Nanobody substitutions against a Rap1a immunity protein

The target is a Rap1a immunity protein domain-containing protein from Rhodobacterales, possibly just one domain of it.

Target sequence: MRKFTLLAALSLALTAGTADARKTYSGTEAAALRCAAILSVVPTAASKVGLISQKDVSLFHLMSGLILTKYVSGNERQKANAFKTVTQRYSSQEHVRDFQTKAKTCLRQFPI

Starting nanobody, numbered sequentially along the chain rather than by an antibody scheme: EVQLVESGGGLVQAGGSLRLSCVASGIDGDIAAIAWYRQPPGNERDWVATIVLERTTYADSVKGRFTVSRDNAKNTLYLQMNSLEPEDTATYYCWDIFESIWGQGTLVTVSS

This is the structural model for those sequences.
Amino acid sequence: MRKFTLLAALSLALTAGTADARKTYSGTEAAALRCAAILSVVPTAASKVGLISQKDVSLFHLMSGLILTKYVSGNERQKANAFKTVTQRYSSQEHVRDFQTKAKTCLRQFPI
Amino acid sequence: EVQLVESGGGLVQAGGSLRLSCVASGIDGDIAAIAWYRQPPGNERDWVATIVLERTTYADSVKGRFTVSRDNAKNTLYLQMNSLEPEDTATYYCWDIFESIWGQGTLVTVSS
């Protein structure tokens, strides 16, 4: 009975993760994904040129993760796939411009 | 346009205290993400401390001696500097991380 329960739990976890890996986001959740992306990608790039400290990079990554946790539905794989897609959809210049023009609005719209 | 103005610098004896202010003005005058940097004479600009929303980070060299605080009603960020050492002598700048705007700087001189 305990062996069967473990196998069933593992099967459900694998099925849920695989079935839910492709999730499309729109509206407010798509906006949250964009915000999380710019708050992660731009500080990472800035640290490589010495403009921002490593402690600040870690802080912005935490904030990006909190937005994903609080405002984006789905499991970890769905969020990771969507985050990667949003990150790759925009050029480096578009990321930087959006950070400079939208980061404050992001934090007001998605308080953490 | 966002503008940042630092004030409160001056000459102080070692072991003393000083409080710097960074006043933000402009269309989105919120102080959502501000960092303090300092440039010692003849040296490169070093990171001192950062505040993003309610989260603060400090350089190891100032941790426990410097404190960042914010007064949102005045759109002002403060840097409280205690137990000052001659090595703290520098021009101190505030930097709006999201707008990528620097203040003009305020000079702090710590004498022996």

All structures and binding effects described here are model predictions, and none is an experimental measurement.

The first step, D28->Q in CDR1, makes the nanobody far less likely to bind, by the model. In the starting design, D28 forms a salt bridge with target R108 and hydrogen-bonds through its backbone to target K104. With glutamine there, the model cannot place the nanobody with confidence. Glutamine is longer and neutral, so a reasonable inference is that this basic patch of the target favors an acidic partner. The starting design stays as the current lead.

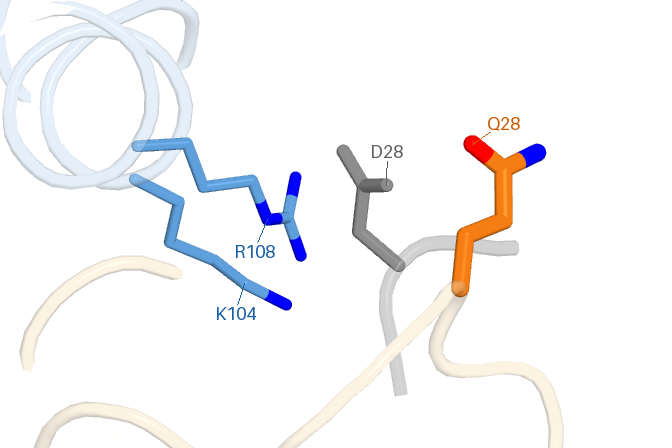
D28->Q beside target K104 and R108, with the old side chain in gray, the new one in orange and target residues in blue. Here and below, any dashes link polar atoms that lie close in one sampled model; a bond that most other predictions lack is treated as absent in the text.

Step 2 tries I97->F in CDR3 and gives a large predicted loss. The isoleucine rests against the target's F60 and F99, whereas the variant has no reliable bound arrangement. An aromatic ring might seem a natural partner for those phenylalanines, but it is bulkier and flatter than isoleucine and may simply not fit. I97 is kept.

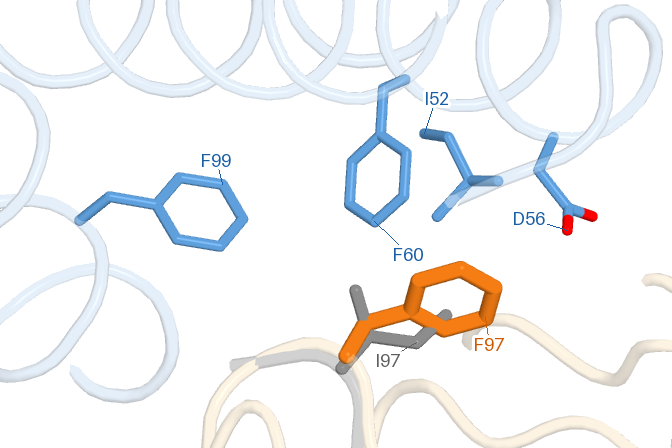
I97->F with target I52, D56, F60 and F99.

In step 3, R55->G in CDR2 ranks far lower than the current lead. The arginine lies against target L59, a reminder that its long stem can serve as a hydrophobic surface. Glycine removes that surface and makes the backbone more flexible. Either effect could explain why the model no longer settles on a complex, and the substitution is dropped.

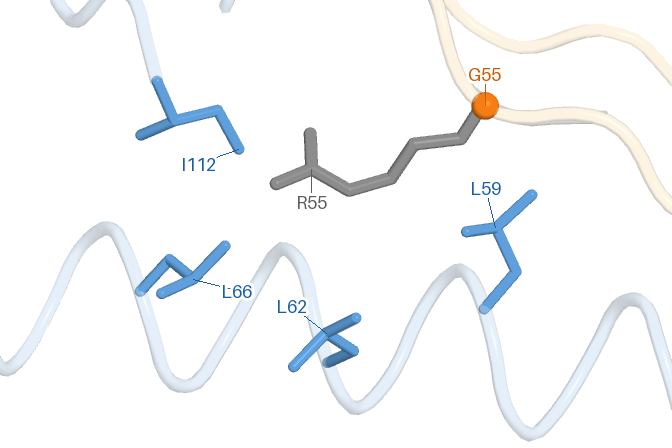
R55->G overlaid on the earlier design's pose, with target L59, L62, L66 and I112.

Step 4 combines A33->T/D96->E, and the predicted loss is large. Binder A33 in CDR1 only grazes target F60, and D96 in CDR3 only grazes target K104, yet the variant's placement becomes uncertain. Both substitutions add bulk, so crowding is possible, but such faint contacts do not explain the result and the two effects cannot be separated. Neither is retained.

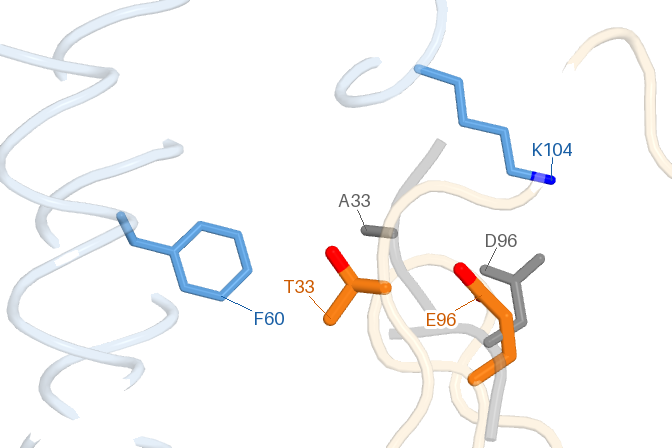
A33->T/D96->E with target F60 and K104.

With L53->I in CDR2, step 5 ranks higher. Leucine and isoleucine both sit against target L107, so the hydrophobic contact survives. What is new is a hydrogen bond from nearby binder R55 to the backbone of I112, the target's C-terminal residue. Isoleucine branches closer to the main chain, which may nudge the loop into a better position for that bond. This variant becomes the current lead.

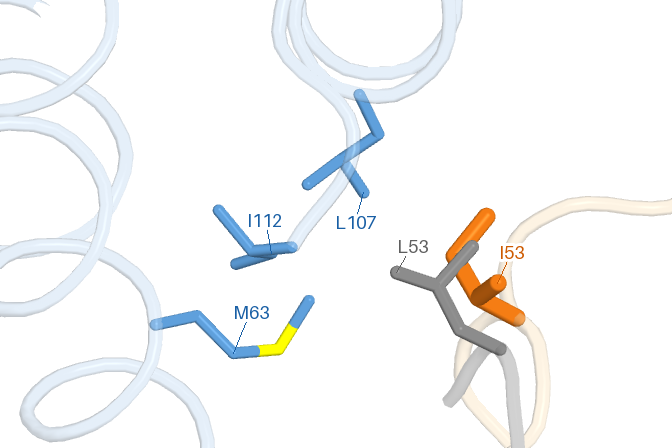
L53->I with target M63, L107 and I112.

Step 6 introduces E54->R in CDR2, and by the model the result is much less likely to bind. The glutamate has no persistent contact with the target, and the arginine variant yields no trustworthy complex, so the contacts offer no explanation. The substitution does reverse a charge directly beside binder R55, which might be unfavorable in this version of the loop. The current lead is unchanged.

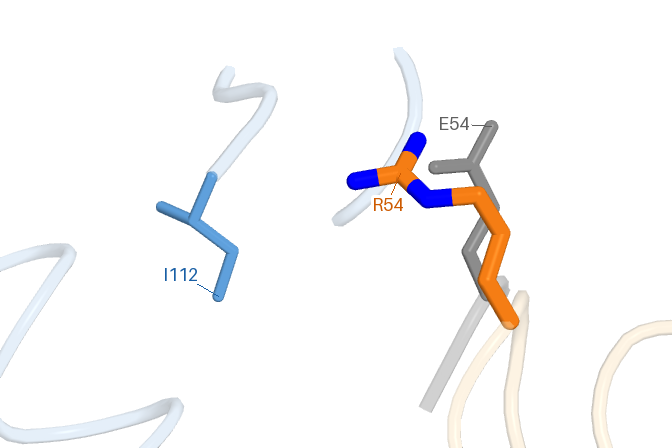
E54->R near target I112.

Y58->W, at the end of CDR2, brings a large predicted loss in step 7. Binder Y58 hydrogen-bonds to target K55 through its backbone, something tryptophan could in principle do too. Even so, the model loses confidence in the docking. The larger ring may disturb the nanobody's local structure, though the contacts do not show this. Tyrosine stays.

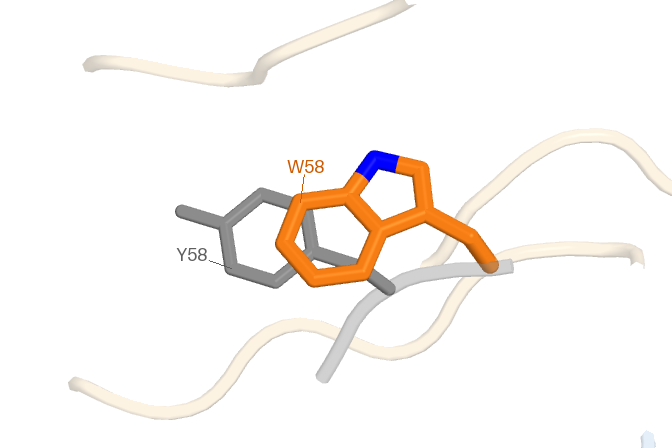
Close-up of Y58->W, with no target residue near enough to be drawn.

Step 8 pairs T50->N/Y58->R and also ranks far lower. Binder T50, in CDR2, both touches and hydrogen-bonds to target D56, while Y58 supplies the backbone bond to target K55. No dependable complex is predicted once they are replaced. Asparagine can form hydrogen bonds, but with a different reach from threonine, and arginine adds positive charge in the vicinity of a target lysine. Either or both could be responsible, and the pair is discarded.

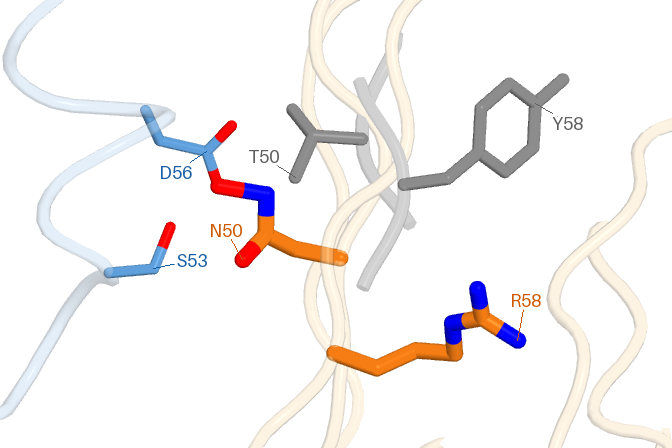
T50->N/Y58->R with target S53 and D56.

In step 9, F98->M in CDR3 leaves the design far less likely to bind, by the model. The phenylalanine nestles among target F60, F99, A103, K104 and L107, a largely nonpolar surface formed by helices. Methionine is hydrophobic too, but it is flexible and lacks a broad, flat face, which may be why the variant finds no well-defined position on the target.

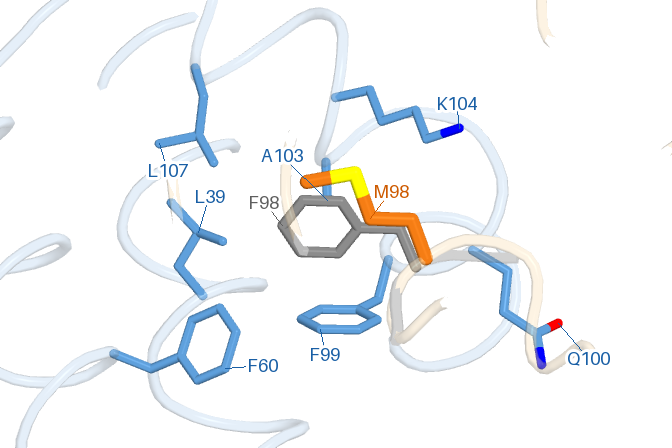
F98->M overlaid on the earlier design's pose, with target L39, F60, F99, Q100, A103, K104 and L107.

Step 10 tries F98->L, for another large predicted loss. Leucine is more compact than methionine, but it too leaves the complex unresolved. Together, the two variants suggest that hydrophobicity alone is insufficient, and that the ring's size and shape matter against target F60 and F99.

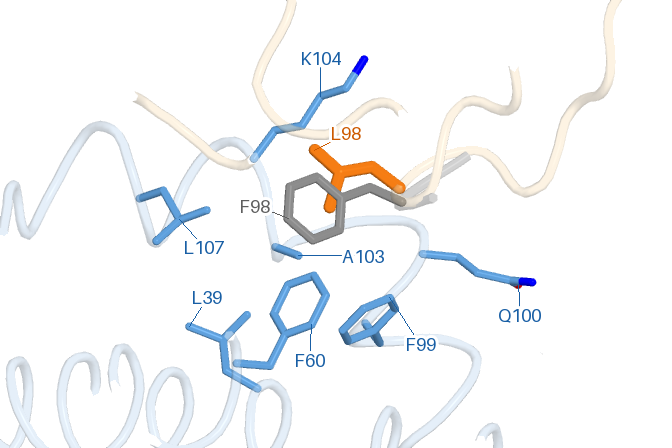
F98->L overlaid on the earlier design's pose, with target L39, F60, F99, Q100, A103, K104 and L107.

F98->D, in step 11, ranks far below the current lead. Aspartate could conceivably pair with target K104, but it gives up the ring and puts a charge against mostly greasy side chains, where shedding water is costly. Again no convincing complex emerges, and F98 is carried forward.

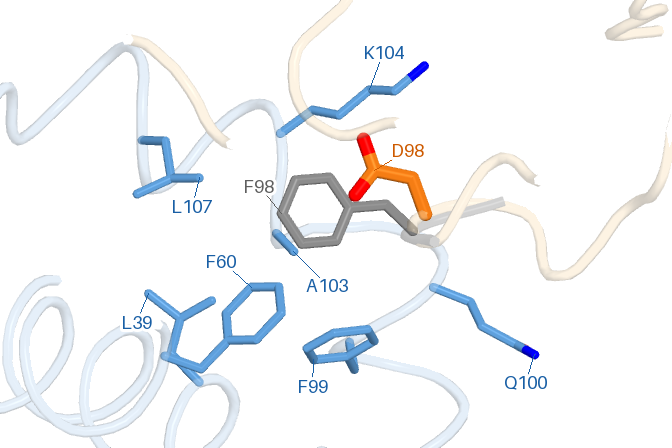
F98->D overlaid on the earlier design's pose, with target L39, F60, F99, Q100, A103, K104 and L107.

Step 12 makes I31->L in CDR1 and yields a predicted gain. Neither side chain holds a lasting contact with the target, but the neighboring binder residue, D30, now forms a salt bridge with target K104. The effect is probably indirect, with leucine altering how the loop sits and so how it presents its acidic groups. L31 joins I53 in the current lead.

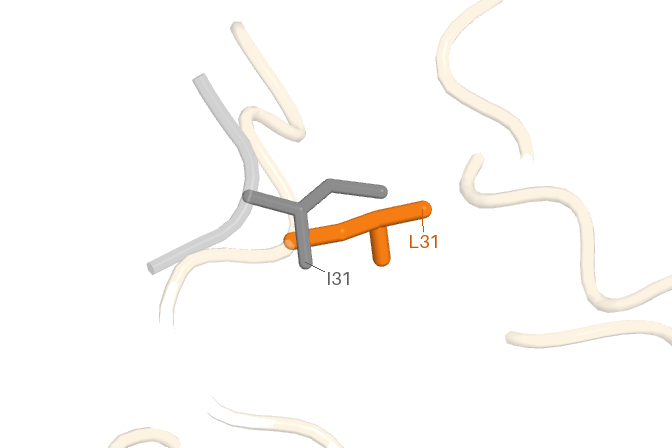
Close-up of I31->L, where no target residue lies close enough to be drawn.

Step 13 combines R55->Y in CDR2 with E99->A in CDR3, written R55->Y/E99->A, and the model finds it more likely to bind. By this point binder R55 lies against target L59 and M63 and hydrogen-bonds to the backbone of I112. Tyrosine preserves all of that and also packs against I112, as suits a broad ring with a polar tip. Binder E99, meanwhile, gives up its packing and salt bridge with target K104, and the alanine merely brushes target Q100. The bridge from binder D30 to K104 disappears too. Better packing at position 55 may outweigh these losses, but neither substitution is tested alone, so the gain belongs to the pair. Both enter the current lead.

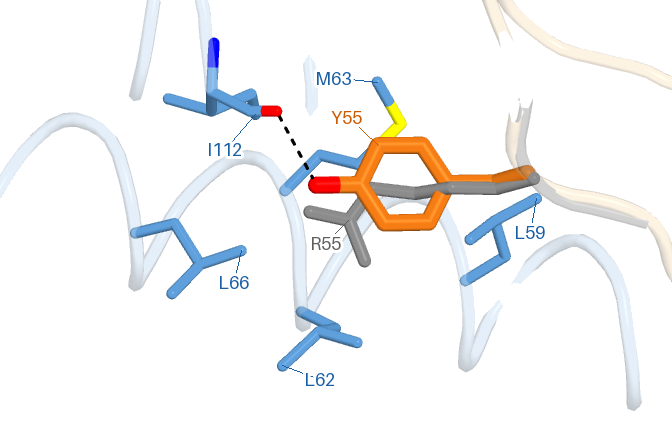
R55->Y from step 13, with target L59, L62, M63, L66 and I112.

Step 14 returns to E54->R, which now ranks higher. Where glutamate had no stable contact, arginine hydrogen-bonds to the backbone of target I112. The same substitution gave a large predicted loss in step 6, but the nanobody has since acquired L31, Y55 and A99. Perhaps arginine is easier to accommodate once its neighbor is no longer another arginine, although the other differences could contribute. A substitution's value evidently depends on the sequence around it. R54 is adopted.

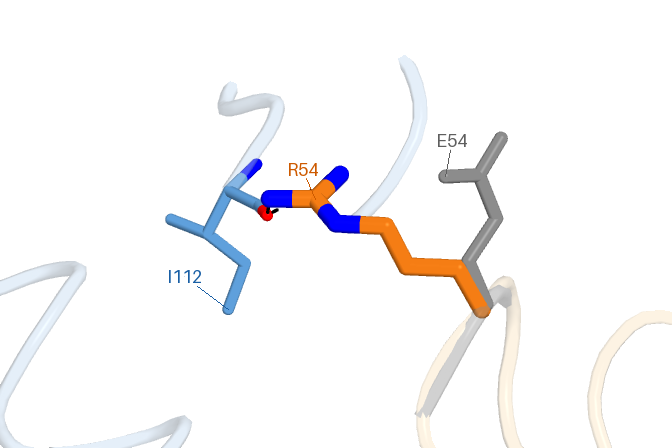
E54->R in step 14, with target I112.

In step 15, R54->L gives a predicted loss. Leucine's side chain cannot donate a hydrogen bond, so the link to the backbone of target I112 goes, and no regular contact replaces it. Binder Y55 also stops packing against I112. This suggests that the arginine helps hold the end of the target chain against CDR2, and it is retained.

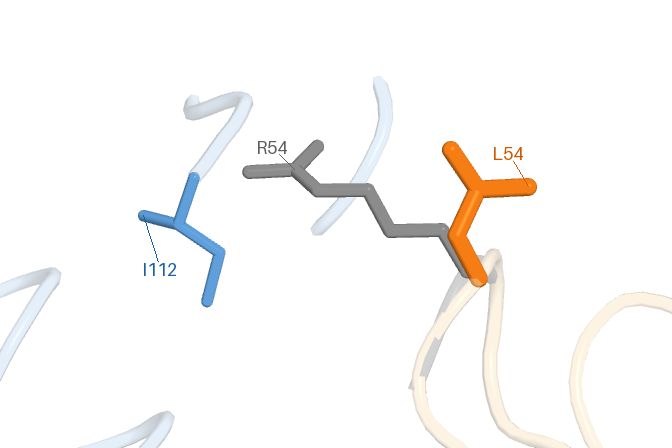
R54->L with target I112.

Step 16, V52->M in CDR2, makes binding less likely, by the model. Methionine touches the same target residues as valine, namely L59, F60 and M63. Nearby, however, binder Y55 loses its packing against target I112, and binder T57 loses its packing against target L59. The longer side chain may prop the loop away from the surface, so valine stays.

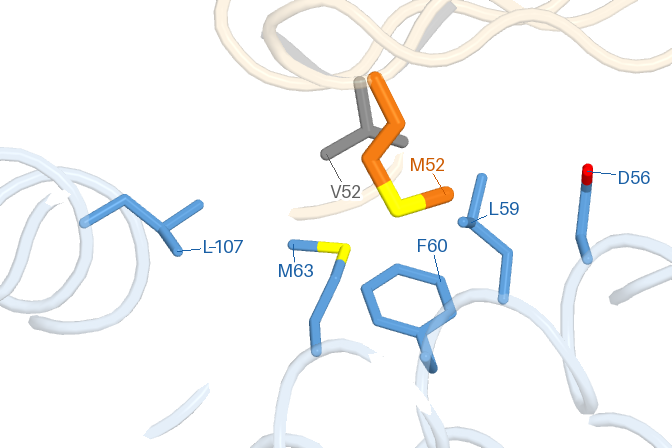
V52->M with target D56, L59, F60, M63 and L107.

The best design overall is the one from step 14. It carries I31->L/L53->I/E54->R/R55->Y/E99->A, ranks far higher than the start and has a confidently predicted interface.

Final nanobody: EVQLVESGGGLVQAGGSLRLSCVASGIDGDLAAIAWYRQPPGNERDWVATIVIRYTTYADSVKGRFTVSRDNAKNTLYLQMNSLEPEDTATYYCWDIFASIWGQGTLVTVSS

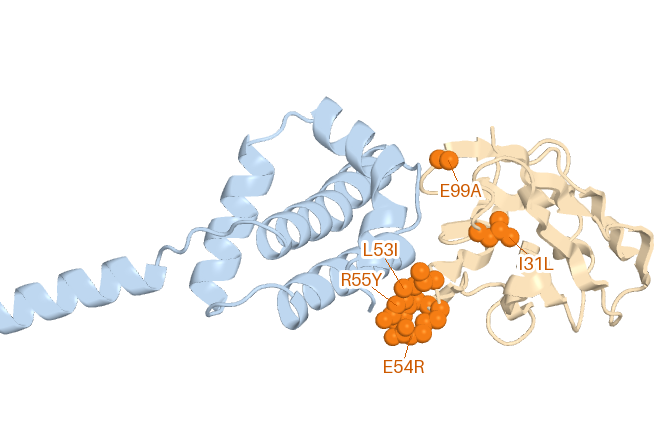
The whole final complex, with the target in pale blue, the nanobody in pale orange and side chains that differ from the start as orange spheres.

For this target, the predictions favor a closely fitted hydrophobic core. Binder F98 provides an aromatic ring against target F60, F99, A103, K104 and L107, with I97 beside it. Compact, branched side chains suit binder positions 52 and 53, with valine against target L59, F60 and M63 and isoleucine against target L107 and I112. The target's C-terminal I112 is best met by hydrogen-bond donors, as in binder R54 and Y55, with the tyrosine also covering target L59 and M63. Arginine at 54 is favored only in the later sequence, which includes Y55.

Around that core, the predictions favor acidic partners for the target's basic residues. In the final model, binder D30 has taken over the contacts D28 first made with target R108 and K104, apparently helped by leucine at 31, while D96 pairs with target K104 and D60 with target K55. Binder T50, T57 and W47 hydrogen-bond to target D56, the backbone of Y58 bonds to target K55, and Y37 and W95 engage the target loop at L51 and I52, although several of these positions are never varied. The changes to avoid, by the model, are replacing the ring at binder position 98, enlarging 52 or 97, stripping the side chain from 55, putting leucine at 54 or tryptophan at 58, and exchanging the aspartate at 28 for glutamine.